The target is a DUF5666 domain-containing protein from Streptomyces sp. t39: MAVVHLGHHQAPAVGTTIDRVHAGATVSATVTLRSIRPTHSGRAAGVVTALAGGKSTIVTFSADAYRRHARILTPGTRLIVRGQVTDIDRQRVLDVRAAVEVTV

The starting binder is a nanobody, numbered sequentially along its chain: QVQLQESGGGLVQPGGSLRLSCAASGSTFSLDFEGWYRQAPGKQRELVAAIFDDGDPMYADSVKGRFTISRDNAKNTVYLQMNSLKPEDTAVYYCTASTESGRTRYWGQGTQVTVSS

Modelled complex:
């Protein structure tokens, strides 16, 4: 979890929103995907920013969620994401279960 | 393989309501995403609402609280209930569905919604 440990909350609008949301809650947000990379066992992690606020937050994907959405997970893409807020190593993250492109 | 047929569009006054329907036929067992996009003249086609096979809906910010997407699995039909309509909602509304984790995307022909005094 080095990215999460070294991650900064300097500008996460999603992070600000999810910092006010209890862990375990399901939320939706309109975001821009800034980065995405495979991690292990088919899973992935990335960074998103909210369109309005510009703040960054860390997103995670299970292997199944990453496989289901891989075609739309291109940096720069505007998405609506839905997932569960979780804490990993004292870092609040969004574990994304579903994503859809805002424009096509 | 999959055919989508929209219905329910029309002319409505601001503040009014419409219900759009999208009937799917063909090899619908493999659908894992269905939704509504809309396109106003001169603009890109944009998301309105979506539903995945687990049933959780997702909405564009501009329609949250006014629009509701739902699915009737027995009829292979997705609905969009549009309440409190505004002139800004005027667009052609397209039903879409995907299979194989988005590898194949299907589109309906579109239905016009016009919100005007």
């Amino acid at each position: 979890m080095a990215v999460v440990h070294l991650g900064h909350h300097q500008a996460p609008a999603v992070g600000t929103t999810i910092d006010r949301v209890h862990a375990g809650a399901t939320v939706s947000a309109t975001v821009t995907l800034r980065s995405i990379r495979p991690t292990h066992s088919g899973r992935a992690a990335g960074v998103v920013t909210a369109l309005a606020g510009g703040k960054s937050t860390i997103v995670t994907f299970s292997a199944d969620a990453y496989r289901r959405h891989a075609r739309i997970l291109t940096p720069g893409t505007r998405l609506i994401v839905r997932g569960q807020v979780t804490d990993i190593d004292r870092q609040r993250v969004l574990d994304v279960r579903a994503a859809v492109e805002v424009t096509v | 393989q999959v055919q989508l047929q929209e219905s329910g569009g029309g002319l409505v006054q601001p503040g009014g309501s419409l219900r759009l329907s999208c009937a799917a036929s063909g090899s619908t067992f493999s659908l894992d995403f269905e939704g509504w996009y809309r396109q106003a003249p001169g603009k890109q086609r944009e998301l309105v609402a979506a539903i995945f096979d687990d049933g959780d809906p997702m909405y564009a910010d501009s329609v949250k609280g006014r629009f509701t997407i739902s699915r009737d699995n027995a009829k292979n039909t997705v609905y969009l209930q549009m309440n409190s309509l505004k002139p800004e909602d005027t667009a052609v509304y397209y039903c879409t569905a995907s299979t194989e984790s988005g590898r194949t995307r299907y589109w309906g022909q579109g239905t016009q919604v016009t919100v005007s005094s």

All structures and binding effects described here are predicted by computation, and none has been measured in a laboratory.

Would Tyr59→Ser hurt the binder's predicted grip on the target? No, binding should hold about steady. In CDR2, Tyr59 only grazes the target's Ile80, and serine makes no lasting contact. The binder resettles: its Phe52 trades the target's Ala99 for Arg82, its Gly102 loses a hydrogen bond to the target's Arg71, and its Arg105 loses a salt bridge to the target's Glu101. The starting design remains the current lead.

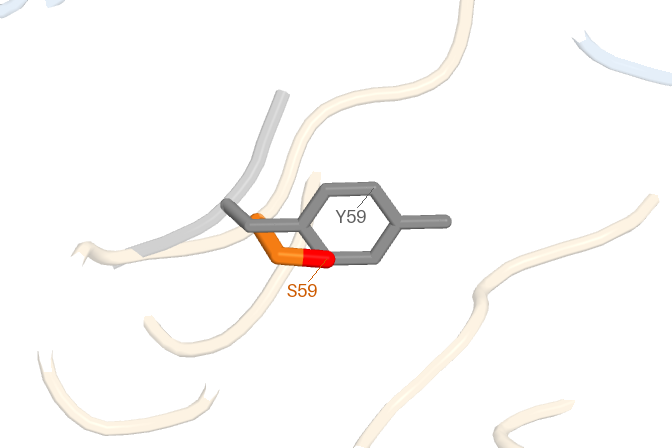
Tyr59→Ser, with no target residue near enough to draw; in close-ups the old side chain is gray, the new one orange and target residues blue. Only one of the repeated predictions is pictured each time, with dashes for its possible hydrogen bonds; the text follows the consensus of the predictions, so the two can differ.

Do Met58→Phe and Arg105→Met together reduce how well the binder holds on? Yes, the predicted hold is greatly reduced, and the variant cannot be placed reliably. Met58 in CDR2 lies against the target's Ile80, Val81, Arg82 and Val100, while Arg105 in CDR3 pairs with the target's Glu101. A rigid ring may fit that patch poorly, and methionine cannot form a salt bridge, but this trial cannot separate the two effects.

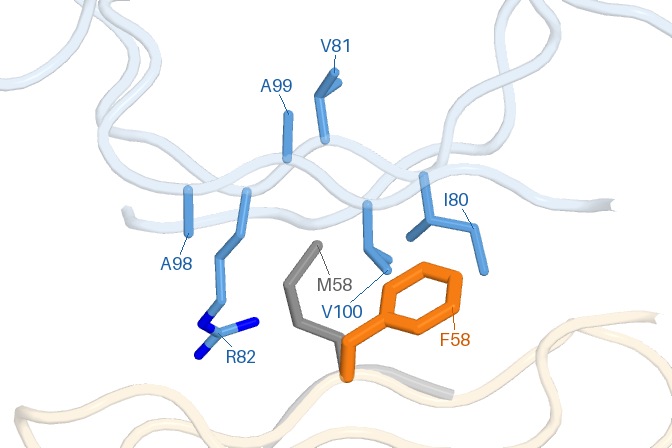
Met58→Phe overlaid on the earlier pose, near the target's Ile80, Val81, Arg82 and Val100.

What is the predicted binding consequence of Gly102→Ser? Negligible. The backbone of this CDR3 glycine hydrogen-bonds to the target's Arg71. With serine the binder moves, and the new residue just brushes the target's Arg68 and Arg71, so that bond appears dispensable. The edit is not kept.

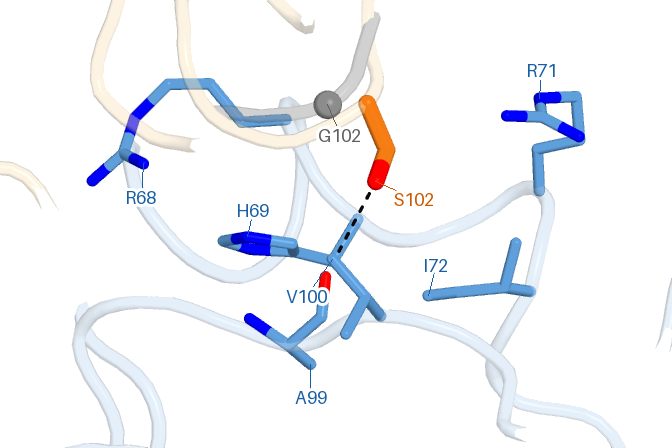
Gly102→Ser beside the target's Arg68, His69, Arg71 and Ile72.

Is binding diminished with Arg103→Lys and Arg105→Leu? Yes, it is predicted to be diminished, and the binder's placement becomes uncertain. Both edits fall in CDR3. Arg103 has only a glancing contact with the target's Arg71, and lysine preserves its charge, whereas leucine cannot replace Arg105's salt bridge to the target's Glu101. That makes position 105 the likelier cause, though neither edit is tested alone.

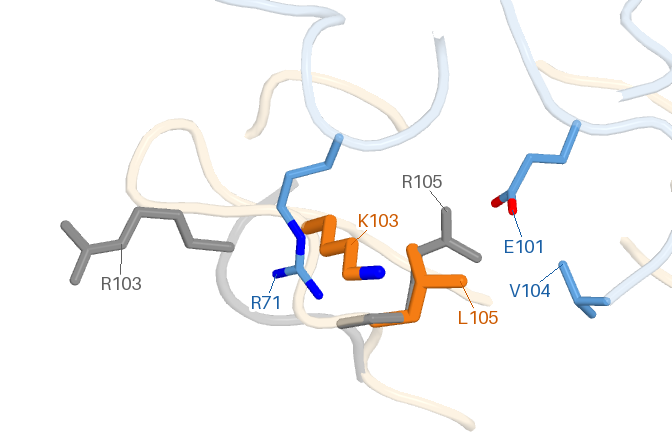
Arg103→Lys and Arg105→Leu overlaid on the earlier pose, with the target's Arg71, Glu101 and Val104.

Would Tyr59→His with Ser101→Thr loosen the binder's grip? No, predicted binding stays about level. Histidine skims the target's Ile80 just as tyrosine does. In CDR3, Ser101 rests against the target's Arg68, and threonine gives up that contact at little apparent cost. Neither edit is carried forward.

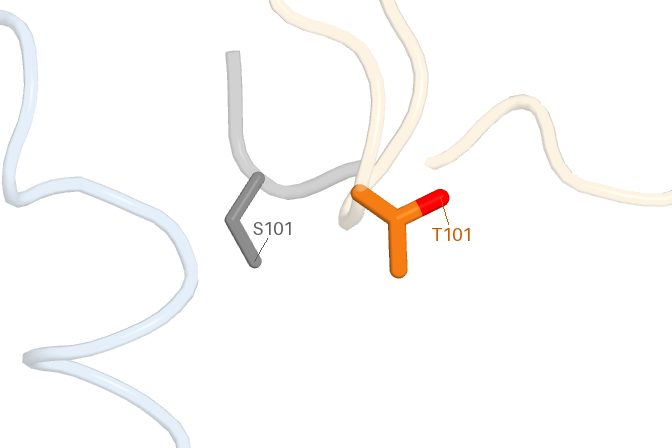
Ser101→Thr, with no target residue close enough to show.

Do Phe29→Ser and Met58→Leu reduce the binder's hold? No, the modelled hold is essentially unaffected. Position 29 in CDR1 stays clear of the target with either residue. Leu58 keeps methionine's contacts with the target's Ile80 and Arg82 but loses Val81 and Val100, suggesting that another nonpolar, aliphatic side chain can serve here. The current lead is unchanged.

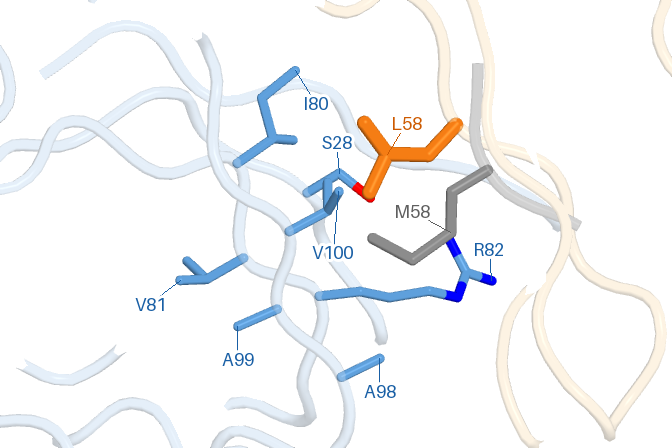
Met58→Leu among the target's Ile80, Val81, Arg82 and Val100.

What verdict describes the predicted effect of Asp56→Tyr on binding? Improvement. Asp56 in CDR2 forms a salt bridge with the target's Arg82. Tyrosine instead lies against that arginine and also reaches the target's His9, while the binder's Phe52 lets go of the target's Ala99. A broad aromatic ring may offer more here than an exposed charge pair, for which water competes. This variant becomes the current lead.

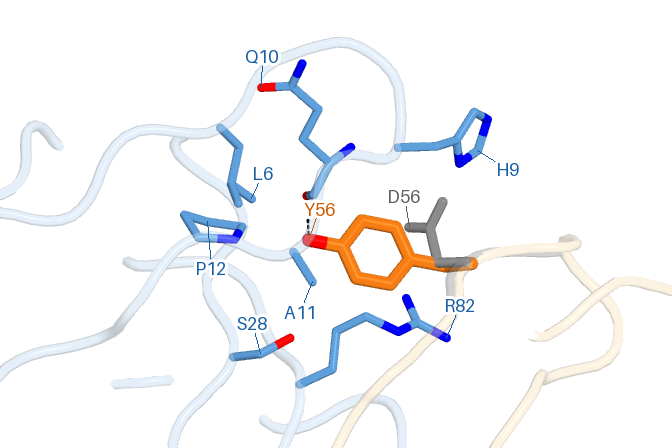
Asp56→Tyr with the target's His9, Ser28 and Arg82 among the residues drawn.

Is binding diminished by Pro57→Ile and Arg103→Gly? Yes, the prediction is for weaker binding. Neither proline nor isoleucine at CDR2 position 57 engages the target, and glycine removes only Arg103's faint touch on the target's Arg71. The contacts do not explain the loss, although both edits could make their loops floppier.

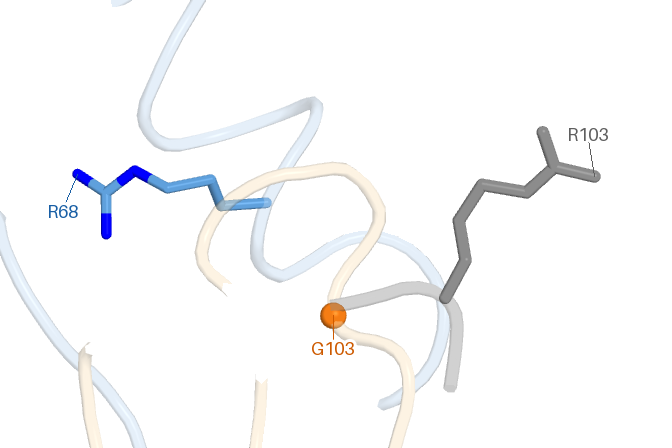
Arg103→Gly near the target's Arg68.

Would Glu34→Met with Thr104→Asp hurt the binder's grip? No, the pair is predicted to improve it. Neither position 34 in CDR1 nor position 104 in CDR3 makes lasting contact with the target, before or after. Any benefit is presumably indirect, perhaps through loop shape, and cannot be assigned to either edit. Both join the current lead.

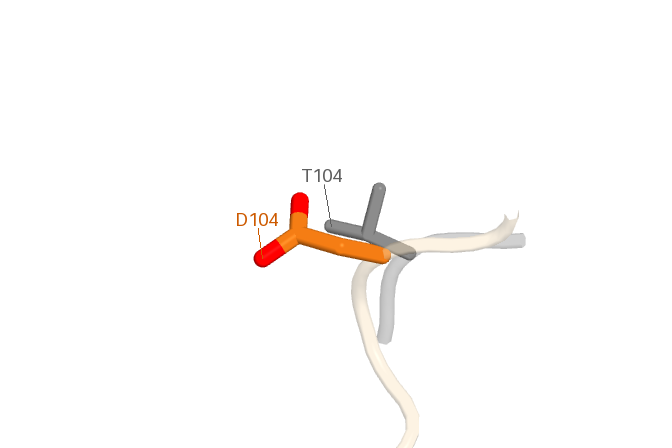
Thr104→Asp, with no target residue within drawing range.

Does Ser98→Lys reduce how well the binder holds on? Yes, the computed hold is reduced. Ser98 in CDR3 does not engage the target, whereas lysine hydrogen-bonds to the backbone of the target's Arg68. Meanwhile, the binder's Arg103 replaces its Arg105 as the positive charge close to the target's Arg71. Bringing a long, positive side chain toward this arginine-rich helix may cost more than the new bond returns.

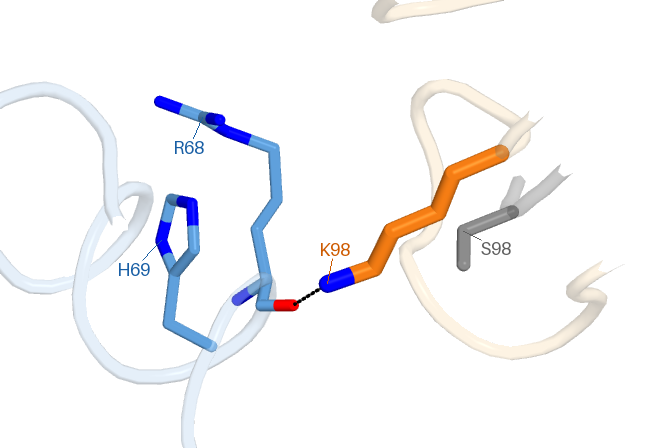
Ser98→Lys beside the target's Arg68 and His69.

What is predicted for binding with Asp32→Thr and Asp53→Tyr? Decline. The drop is large, and no dependable placement emerges. Asp32 in CDR1 forms a salt bridge with the target's Arg68, which threonine cannot do, while Asp53 in CDR2 has no regular partner on the target. Losing that bridge with nothing to compensate may matter, but so may the added bulk at position 53.

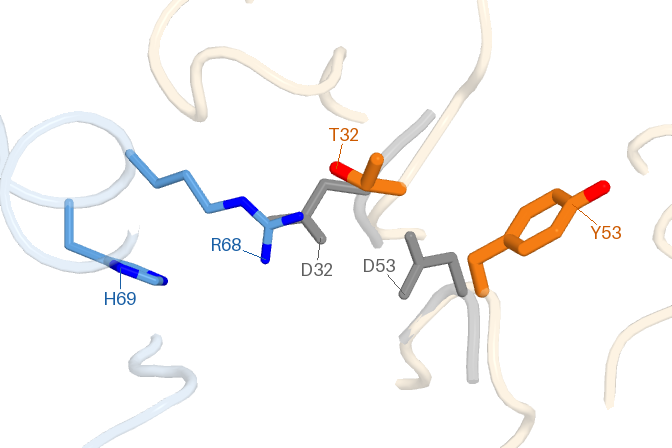
Asp32→Thr and Asp53→Tyr overlaid on the earlier pose, with the target's Arg68 and His69.

Is binding diminished with Phe33→Leu and Arg105→Lys? Yes, it is predicted to fall sharply, leaving the binder's position unresolved. Phe33 in CDR1 covers the target's Val100, and Arg105 pairs with the target's Glu101 despite sitting near the like-charged Arg71. Both edits look conservative, but leucine lacks the flat ring and lysine lacks arginine's forked hydrogen-bonding tip. Either change could be responsible.

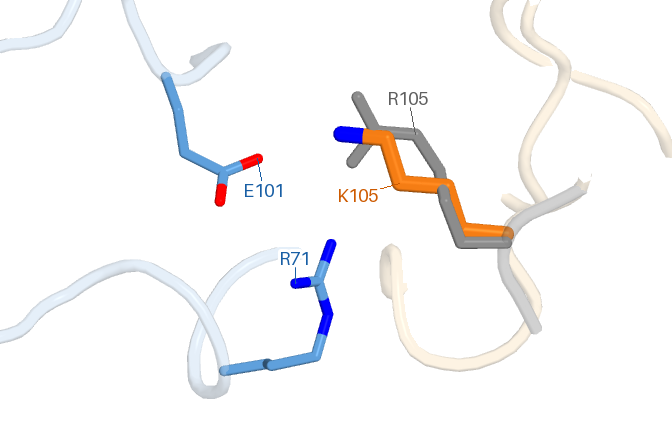
Arg105→Lys overlaid on the earlier pose, near the target's Arg71 and Glu101.

Would Asp32→Tyr with Glu100→Asp weaken the binder's grip? No, the predicted grip strengthens. Tyr32 gives up the salt bridge to the target's Arg68, but lies against Arg68 and His69 and hydrogen-bonds to His69. In CDR3, where Glu100 only skims the target's Arg68, Asp100 forms salt bridges with both Arg67 and Arg68, plus a backbone hydrogen bond to Arg67.

The binder's Tyr37 also settles against the target's Glu101, and its Arg105 leaves the vicinity of the target's Arg71. The helix now meets both a ring and an acid, which plausibly explains the gain. Both edits enter the current lead.

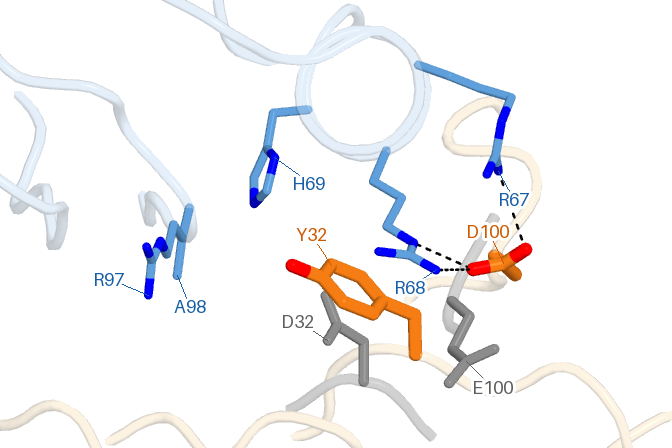
Asp32→Tyr and Glu100→Asp with the target's Arg67, Arg68 and His69.

Do Met58→His and Ser98→Lys reduce the binder's hold? Yes, the predicted hold is much reduced. Histidine keeps contact with the target's Ile80 but leaves Val81 and Arg82 for Ser28, Ala29 and Thr30, hydrogen-bonding to the serine and threonine. Lys98, at a previously unengaged position, meets the target's Val100. The whole binder is displaced: its Tyr32 abandons the target's helix for Ala99 and Val100, and its Tyr37 loses a hydrogen bond to the backbone of the target's Glu101. The new contacts apparently fail to replace the old.

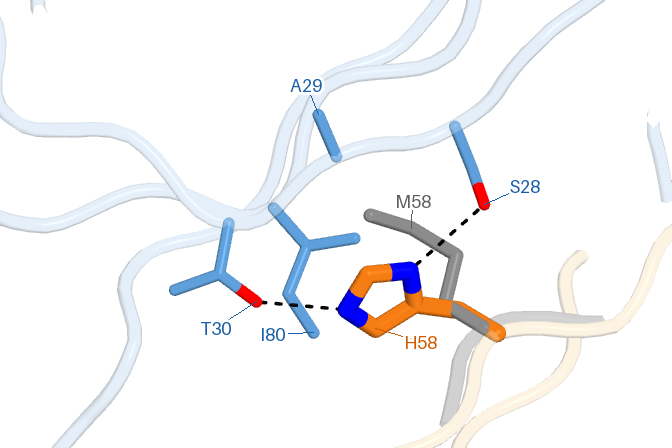
Met58→His near the target's Ser28, Ala29, Thr30 and Ile80.

Which word sums up the predicted binding consequence of Asp53→Ser with Ser98→Lys? Decline. Position 53 stays off the target with either residue. Lys98 merely brushes the target's Ile72, and the binder's Asp100 loses its salt bridge to the target's Arg67. Since lysine was unfavorable alone, it is the likelier cause, perhaps by disturbing how CDR3 meets the helix.

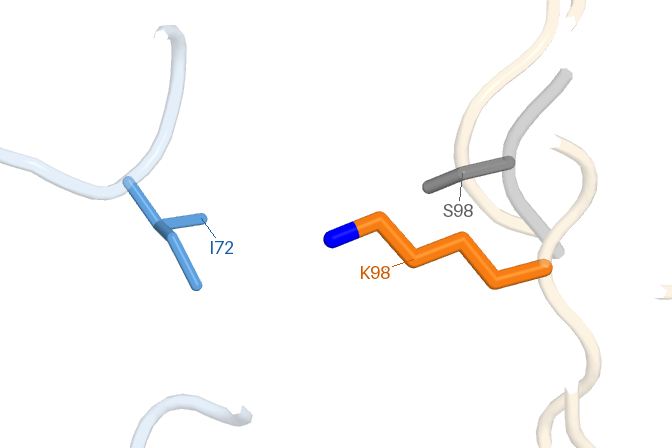
Ser98→Lys beside the target's Ile72.

Is binding diminished by Met58→His alone? Yes, it is predicted to be greatly diminished. Histidine again leaves the target's Val81 and Arg82 and hydrogen-bonds to Ser28 and Thr30. The binder slides, pulling its Tyr32 off the target's Arg68 and His69 and moving its Tyr37 from the target's Glu101 to Thr103. This edit therefore suffices for a large loss without Lys98, probably because a polar ring suits the patch less well than methionine or leucine.

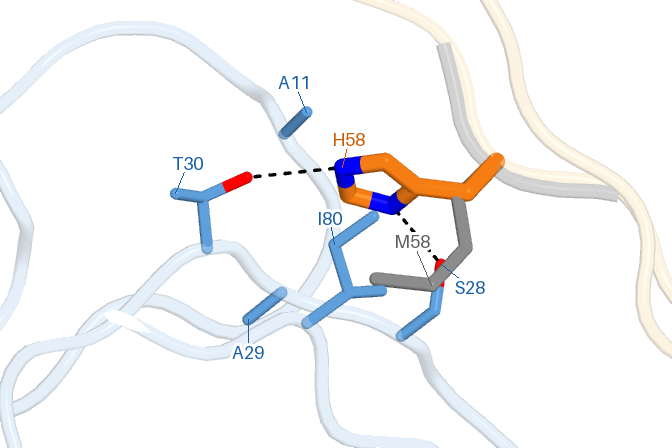
Met58→His with the target's Ser28, Ala29, Thr30 and Ile80.

Would Tyr32→Asp hurt the binder's grip? Yes, it is predicted to weaken binding. Aspartate regains its salt bridge with the target's Arg68 but gives up the ring's contacts, including the hydrogen bond to His69. The binder's Asp100 also loses its bridges to the target's Arg67 and Arg68, and the binder's Arg105 again approaches the target's Arg71. This isolates a benefit from Tyr32, which may partly lie in leaving the arginines available to Asp100.

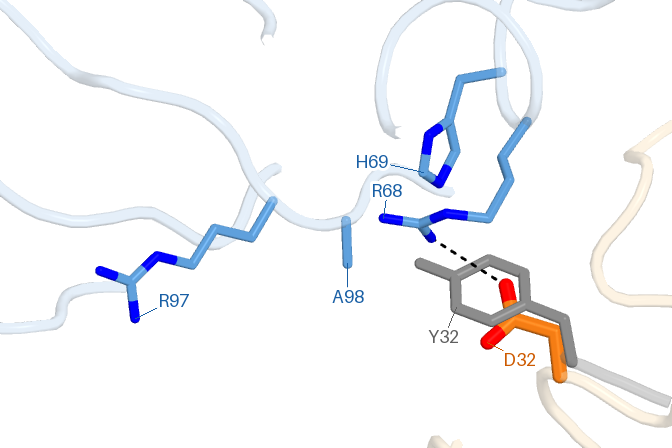
Tyr32→Asp near the target's Arg68 and His69.

Does Pro57→Thr reduce how well the binder holds on? No, the predicted hold is about the same. Neither residue engages the target. On either side, the binder's Tyr56 gains a hydrogen bond to the target's Ser28 and its Met58 reaches the target's Ala98, without a clear benefit. The current lead stays as it is.

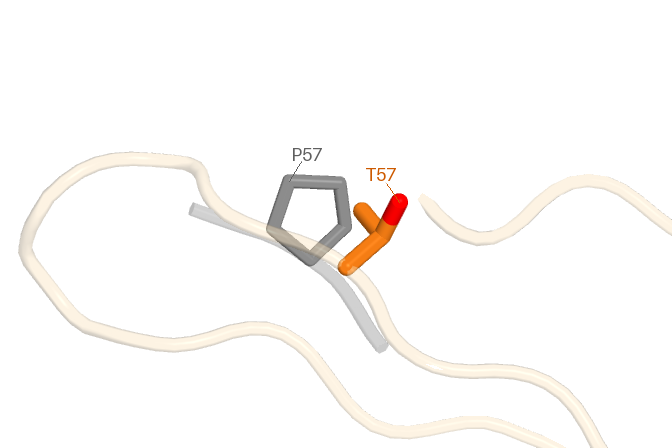
Pro57→Thr, with no target residue near enough to draw.

The best design overall is predicted to bind far better than the start, with a confidently modelled interface. It carries Asp32→Tyr, Glu34→Met, Asp56→Tyr, Glu100→Asp and Thr104→Asp: QVQLQESGGGLVQPGGSLRLSCAASGSTFSLYFMGWYRQAPGKQRELVAAIFDDGYPMYADSVKGRFTISRDNAKNTVYLQMNSLKPEDTAVYYCTASTDSGRDRYWGQGTQVTVSS

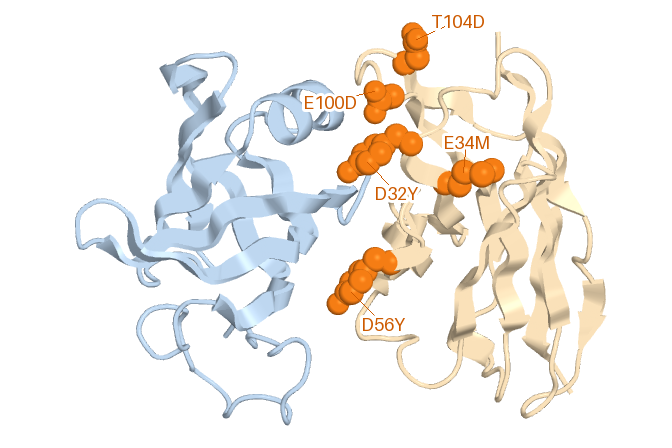
The final complex, with the target pale blue, the binder pale orange and side chains that differ from the start as orange spheres.

The predictions favor a binder that covers the target's strands and chain end while also gripping its helix. The binder's Tyr37, Gln44, Arg45, Leu47 and Trp107, all unedited framework residues, hold the target's Val100 to Val104 through side-chain contacts and hydrogen bonds to its backbone. The binder's Phe33 and Phe52 supply nonpolar rings over the target's Val100.

Around the target's Ile80, Val81 and Arg82, the predictions favor methionine or leucine at binder position 58 and tyrosine at 56, with the binder's Asp54 providing a salt bridge to Arg82. At the target's Arg67, Arg68 and His69, they favor tyrosine at binder position 32 accompanied by aspartate at 100. The binder's Met34 and Asp104 are supported only as a pair.

The predictions disfavor histidine at binder position 58, lysine at 98 and a return to aspartate at 32. They also favor keeping the binder's Arg105 opposite the target's Glu101: every variant replacing it fares worse, although each carries a second edit.